A glutamate on a loop of the Veg protein from Weissella sits among positively charged side chains of our starting antibody Fv. What else does this surface ask for? Every structure and every effect on binding here is a computer's prediction, and none has been measured.

The target sequence is MPLELNEIKQQLDDHLGQQITLVTHESRHRTIEHQAIVRETFPAVFVLDLEQTGHEFDRASFSYTDILTENIEITFS

The starting design is VH: EVQLVESGGGLVQPGGSLRLSCAASGFTVSSYIIHWVRQSPGKGLEWVARININFNIKRYADSVKGRFTISADTSKNTAYLQMNSLRAEDTAIYYCSRGNRQSRKTMAYWGQGTLVTVSS VL: DIQMTQSPILLSASVGDRVTITCRASQDISDDLAWYQQRTNGSPRLLIYSADDLQSGVPSRFSGSRSGTDFTLTISSLQPEDIADYYCQQYYSEPRTFGAGTKVEIK

This is the structural model for those sequences.
Amino acid sequence: MPLELNEIKQQLDDHLGQQITLVTHESRHRTIEHQAIVRETFPAVFVLDLEQTGHEFDRASFSYTDILTENIEITFS
Amino acid sequence: EVQLVESGGGLVQPGGSLRLSCAASGFTVSSYIIHWVRQSPGKGLEWVARININFNIKRYADSVKGRFTISADTSKNTAYLQMNSLRAEDTAIYYCSRGNRQSRKTMAYWGQGTLVTVSS
Amino acid sequence: DIQMTQSPILLSASVGDRVTITCRASQDISDDLAWYQQRTNGSPRLLIYSADDLQSGVPSRFSGSRSGTDFTLTISSLQPEDIADYYCQQYYSEPRTFGAGTKVEIK
């Protein structure tokens, strides 16, 4: 695994269970901010619980490459 | 008000070193991608480097790899460009800029620039 | 590296004219194209991102469009304050590359 992908995973490991902000791009004109909790980290992917209405959550998975290529953005609190 | 202020430019001999600073105000530097871009009469606008501070992801143009290092100090809300082994072709105005969440990888805000002159 | 070819290099026009600047990418870059304005002694200023999205605070006389790998910046009615150099930039892949620029002046 490339060193940078290991570093990204380490940062997410250090924030397991914590609330973060996720930014996704639904289209070139539509950017969405989500509040999310880092649920699990695996060797190649990680899982977030995305906050919905009233503290209900939808689970979504992403690759560490998605952060490296800036397909998604994550801001730690 | 979002502001970026570059400093640290000057006259330096070939082979010398300089450290540029990009002081940010009006936002937290770790929340955005920070870029360095330079401008010279011969090469125009040229992207130099970028940093994602949260994940310590750094990228460099081929022309500066191994000689320049981008970094940041979040306690000072400041990004840096350490320039070593300077060459005449590194002579330029150096700008820092901030990315934009709405348009990935763009350079939405720019500082005023700092001049680096490399000559004997 | 993706090359960005701007034309014209120099554009002379009268106040009130519609002016058009073209930028061609050497390969597909999707909509990942920005336009910048730089006035004499100034820093670049973002005008357009994502090929056709107007940056906040930029006058509505500025617009962008895309046809394949050809991109266009249009100023619908040229004003004296629009005298500047204009640059396109692709951010589809690294290295992120700029066009050589178009100087706009009042004749």

H: and L: mark the antibody's heavy and light chains, and target residues carry no prefix. Numbering runs sequentially along each chain. Each mutant is compared with the current lead, initially the starting design.

## Tyrosine at H:55

What is your verdict on H:phenylalanine 55 to tyrosine: a help, a hindrance, or neither for predicted binding? A large hindrance. In CDR-H2, H:Phe55 nestles against Ile8, Gln11, Ile67, Ile74 and Phe76, a mostly hydrophobic patch. The mutant cannot be placed reliably on the target, perhaps because the patch has no room or partner for a hydroxyl.

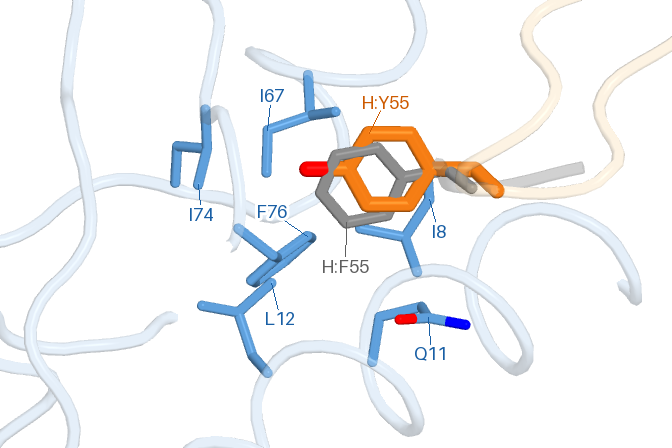
H:phenylalanine 55 to tyrosine near Ile8, Ile67, Ile74 and Phe76, with the old side chain gray, the new one orange and target residues blue. Here and below, any dashes link polar atoms that lie close in one sampled model; the text goes by what most predictions agree on, which may be fewer bonds.

## Glycine at H:56

Does H:asparagine 56 to glycine favour modelled binding or disfavour it? Neither, it seems. The asparagine hydrogen-bonds to Glu7, which glycine only grazes, while H:Arg101 gains packing against Glu33. That hydrogen bond appears dispensable.

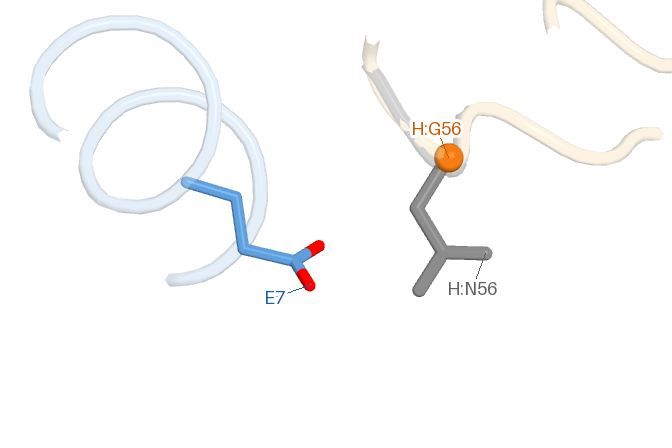
H:asparagine 56 to glycine beside Glu7.

## Isoleucine at L:31

Is L:aspartate 31 to isoleucine expected to increase affinity? No; little change is expected. This CDR-L1 residue loses its salt bridge to Arg28 but still rests against it. L:Asp52 also pairs with that arginine, which may cushion the loss.

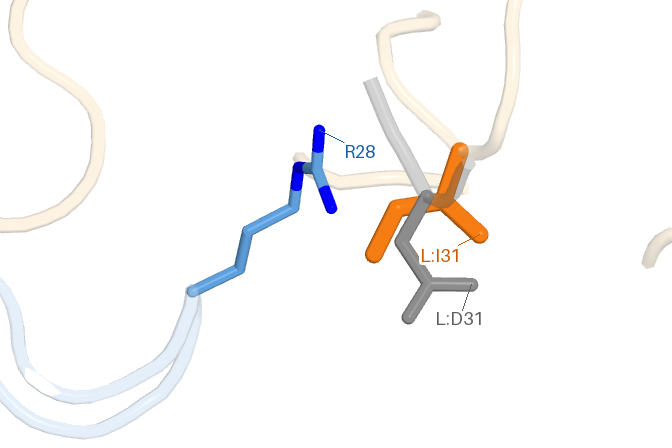
L:aspartate 31 to isoleucine beside Arg28.

## Threonine at L:96

Is L:arginine 96 to threonine predicted to help, hinder, or do neither? Neither, really. The CDR-L3 arginine forms a salt bridge with Glu70, the loop glutamate we began with. Threonine makes no lasting contact, and H:Lys105 stops packing on Glu70 too. In this design, the bridge from H:Arg50 may suffice.

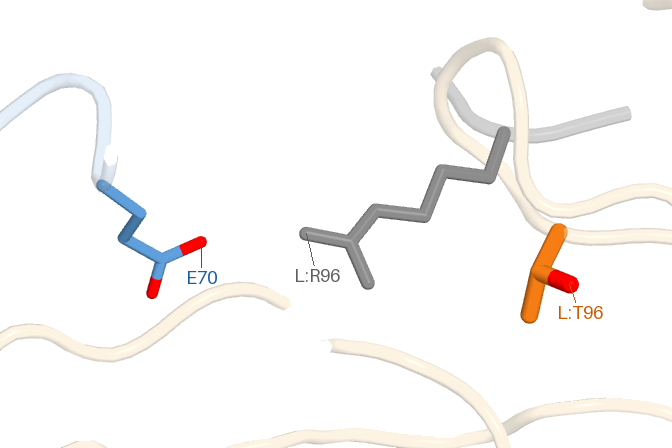
L:arginine 96 to threonine near Glu70.

## Histidine at L:96

Does L:arginine 96 to histidine favour computed binding or disfavour it? Neither, apparently. Shorter and usually uncharged, histidine also gives up the Glu70 bridge without finding another partner. The starting design remains the current lead.

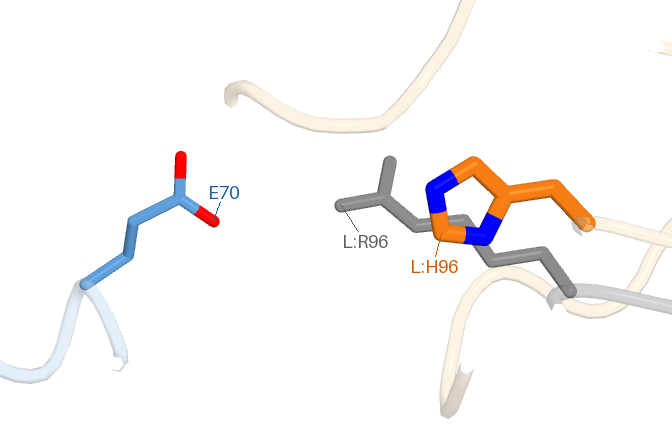
L:arginine 96 to histidine near Glu70.

## Tyrosine at H:33

Should we expect H:isoleucine 33 to tyrosine to raise affinity? Yes, an increase is expected. The CDR-H1 isoleucine hardly reaches Glu70, whereas tyrosine lies against both Glu70 and Glu73. In CDR-H3, H:Gln102 gains a backbone hydrogen bond to Thr31, and H:Arg104 a salt bridge to Glu33. A longer side chain with a polar tip plausibly suits this acidic surface. The mutant becomes the current lead.

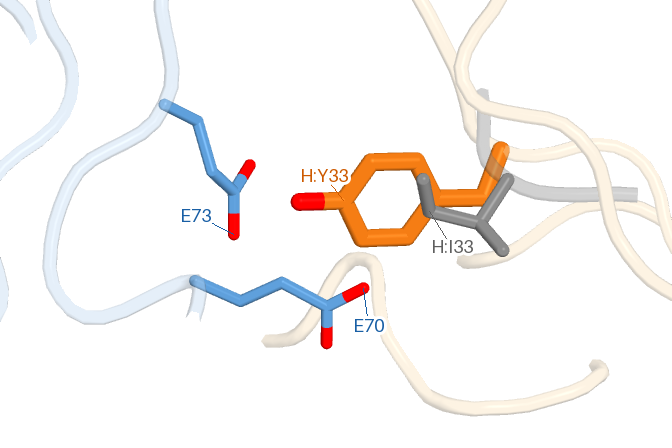
H:isoleucine 33 to tyrosine beside Glu70 and Glu73.

## Glutamine at H:55

How would you judge H:phenylalanine 55 to glutamine: help, hindrance, or neither? A severe hindrance to predicted binding. The ring's packing among Ile8, Ile67, Ile74 and Phe76 gives way to a complex with no dependable pose. A flexible polar amide is probably a poor cover for these greasy side chains.

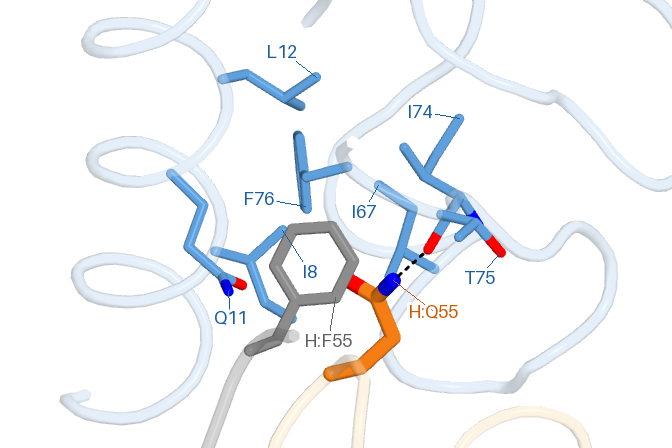
H:phenylalanine 55 to glutamine near Ile8, Ile67, Ile74 and Phe76.

## Isoleucine at L:95

Does L:proline 95 to isoleucine favour modelled binding or disfavour it? It favours it greatly. Neither residue keeps contact with the target, yet over in CDR-H2, H:Asn54 now packs on Thr75 and hydrogen-bonds to the backbone of Phe76. Removing proline's backbone constraint may let CDR-L3 and its neighbours settle differently, though local contacts cannot explain the gain. This mutant, which keeps H:Tyr33, is now the current lead.

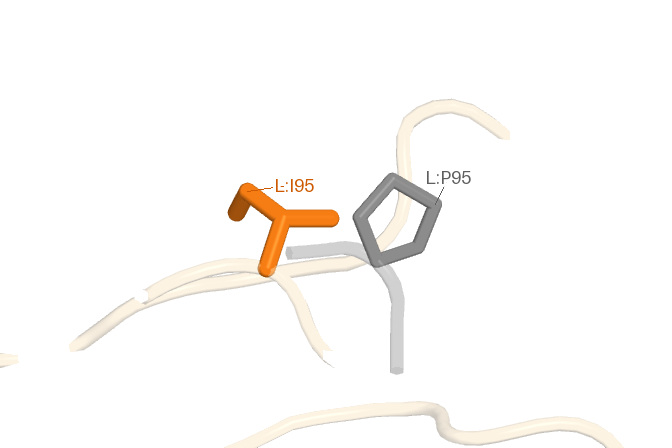
L:proline 95 to isoleucine, with no target residue near enough to draw.

## Leucine at H:52

Is H:asparagine 52 to leucine expected to increase affinity? No; a large decrease is expected. Both side chains merely brush Ile67, but H:Asn54 loses its new hold on Thr75 and the Phe76 backbone. The asparagine may therefore help shape CDR-H2 in a way leucine cannot.

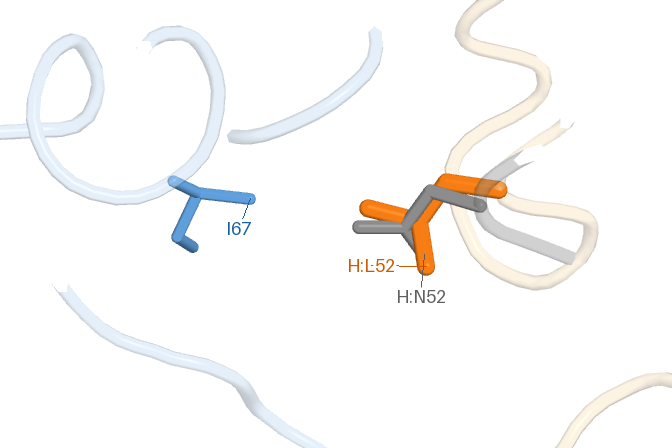
H:asparagine 52 to leucine beside Ile67.

## Histidine at L:94

What do you make of L:glutamate 94 to histidine: a help, a hindrance, or neither? A major hindrance, by prediction. The glutamate skims Leu68, Thr69 and Glu70, while histidine packs against Glu70. The contacts do not account for the drop, although the ring may fit awkwardly here.

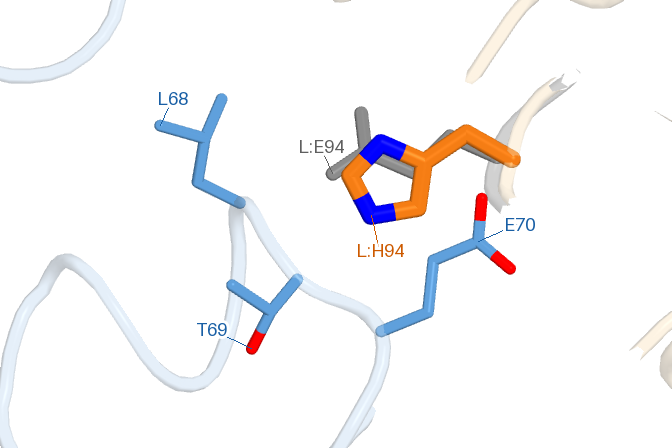
L:glutamate 94 to histidine near Leu68, Thr69 and Glu70.

## Threonine at L:96, with H:Tyr33 and L:Ile95

Does L:arginine 96 to threonine favour or disfavour predicted binding in the current lead? It strongly disfavours it. The Glu70 bridge goes, as before, but now H:Tyr33 also leaves Glu73, and H:Asn54 loses Thr75 and its bond to the Phe76 backbone. New contacts from H:Ile57 to Ile67 and from H:Arg59 to the Leu68 backbone do not compensate. The arginine may steady the improved arrangement, which would explain why a once harmless substitution is now costly.

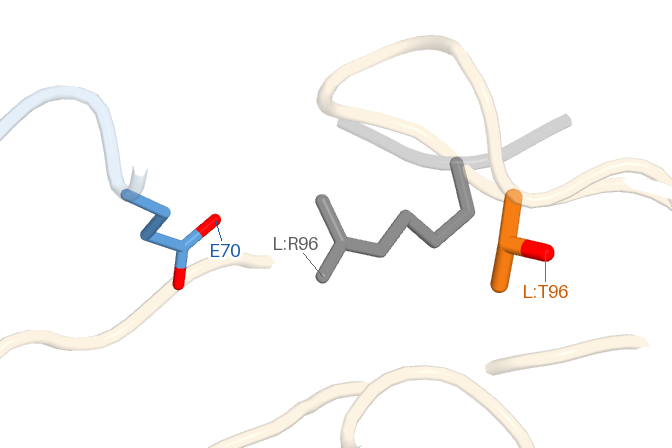
L:arginine 96 to threonine near Glu70.

## Glycine at H:55

Would you expect H:phenylalanine 55 to glycine to increase affinity? No; a steep fall is expected. In the current lead the ring touches Leu12 as well as the rest of its patch. Glycine has no side chain to fill that space, and the mutant finds no trustworthy placement.

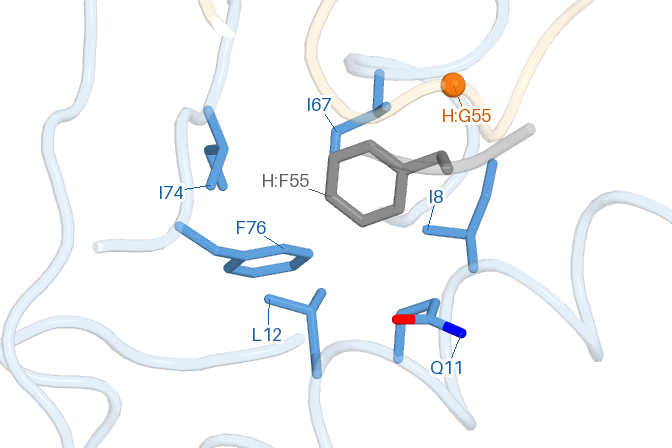
H:phenylalanine 55 to glycine, laid onto the earlier design's pose, near Ile8, Leu12, Ile67, Ile74 and Phe76.

## Tyrosine at H:59

Is H:arginine 59 to tyrosine a help, a hindrance, or neither for computed binding? A hindrance. This CDR-H2 position trades a salt bridge with the helical Glu4 for a hydrogen bond to the Leu68 backbone, and H:Arg104 loses its bridge to Glu33. The neutral bond seems a poor exchange for those charge pairs.

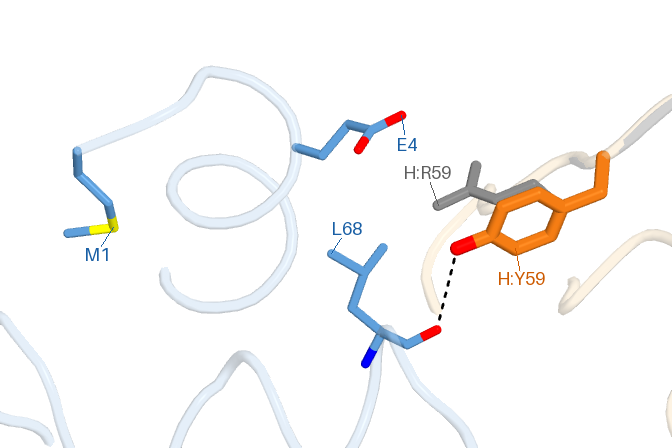
H:arginine 59 to tyrosine near Met1, Glu4 and Leu68.

## Threonine at L:94

Does L:glutamate 94 to threonine favour modelled binding or disfavour it? It favours it. Where glutamate made only glancing contact, threonine packs against Thr69 and Glu70. Removing a negative charge beside Glu70 may help, but histidine removed it too, so threonine's compact shape probably matters. We carry this mutant forward as the current lead.

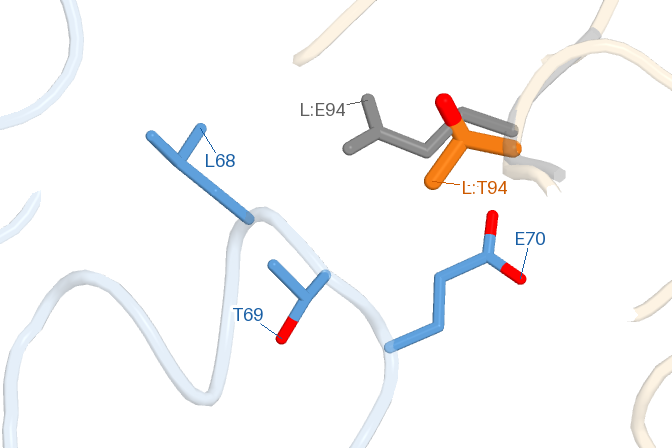
L:glutamate 94 to threonine near Leu68, Thr69 and Glu70.

## Leucine at L:52

Is L:aspartate 52 to leucine expected to increase affinity? No; essentially no change is expected. The CDR-L2 salt bridge to Arg28 disappears, and leucine holds no steady contact. L:Asp31 shifts from Arg28 to His29, H:Gln102 makes a backbone hydrogen bond to Thr31, and H:Phe55 slips off Leu12. This loop of the target seems to accept more than one arrangement. The current lead keeps its aspartate.

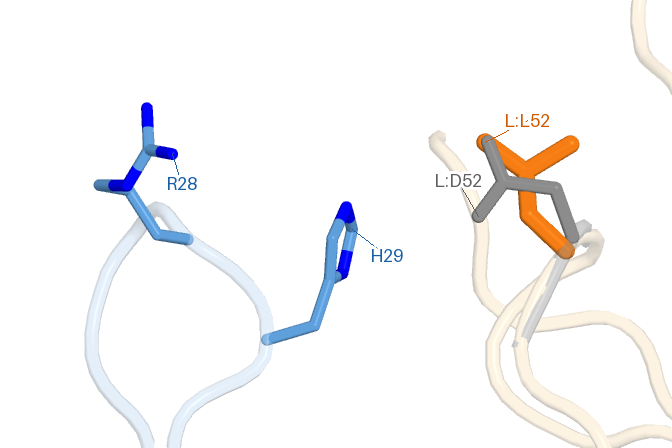
L:aspartate 52 to leucine near Arg28 and His29.

## Asparagine at H:55

And your verdict on H:phenylalanine 55 to asparagine: help, hindrance, or neither? A large predicted hindrance. The ring's contacts with Ile8, Gln11, Leu12, Ile67, Ile74 and Phe76 give way to an uncertain pose. Like tyrosine, glutamine and glycine, asparagine presumably cannot stand in for a large, wholly nonpolar side chain.

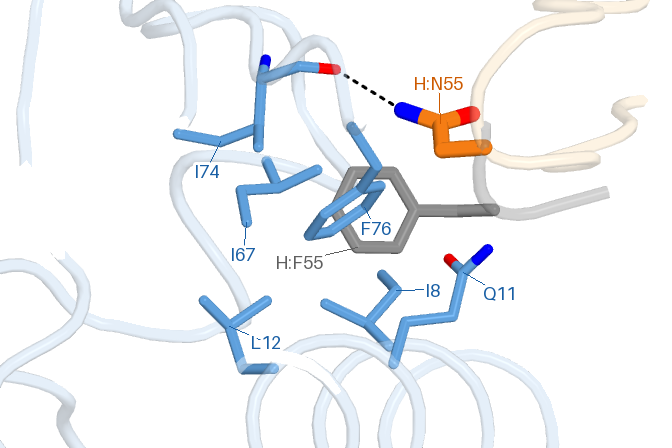
H:phenylalanine 55 to asparagine near Ile8, Leu12, Ile67, Ile74 and Phe76.

## What does this target want?

The best design combines H:isoleucine 33 to tyrosine, L:proline 95 to isoleucine and L:glutamate 94 to threonine. Its interface is modelled with confidence, and it is predicted to bind far better than the start.

Its sequence is VH: EVQLVESGGGLVQPGGSLRLSCAASGFTVSSYYIHWVRQSPGKGLEWVARININFNIKRYADSVKGRFTISADTSKNTAYLQMNSLRAEDTAIYYCSRGNRQSRKTMAYWGQGTLVTVSS VL: DIQMTQSPILLSASVGDRVTITCRASQDISDDLAWYQQRTNGSPRLLIYSADDLQSGVPSRFSGSRSGTDFTLTISSLQPEDIADYYCQQYYSTIRTFGAGTKVEIK

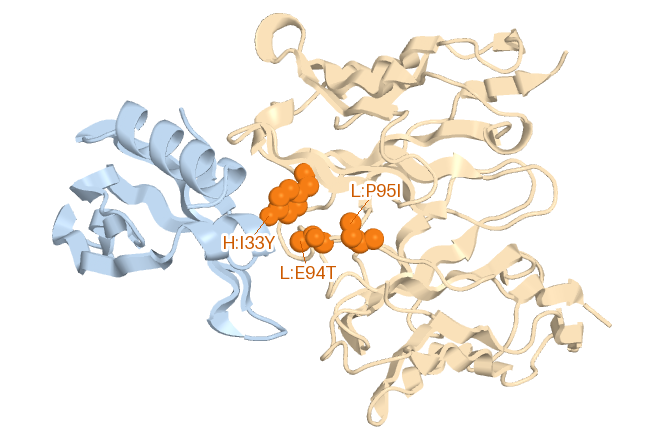
The whole final complex, with the target pale blue, the binder pale orange and side chains that differ from the start as orange spheres.

Above all, the predictions favour phenylalanine at H:55, against the hydrophobic patch around Ile8, Ile67, Ile74 and Phe76. Beside it they favour asparagine at H:52, which appears to support H:Asn54 as it bonds to the target's backbone.

Around Glu70 they favour tyrosine at H:33, compact threonine at L:94 and, in the improved design, arginine at L:96, with isoleucine at L:95 apparently acting indirectly. Arginine at H:59 suits Glu4. H:Arg50 and H:Lys105 also meet Glu70, and H:Arg104 ends up paired with Glu73, though none of these was varied.

There is more freedom at H:56, and at L:31 or L:52 opposite Arg28 when changed singly. The predictions argue against polar or smaller side chains at H:55, leucine at H:52, histidine at L:94, and giving up the positive charge at H:59 or, once the interface has improved, at L:96.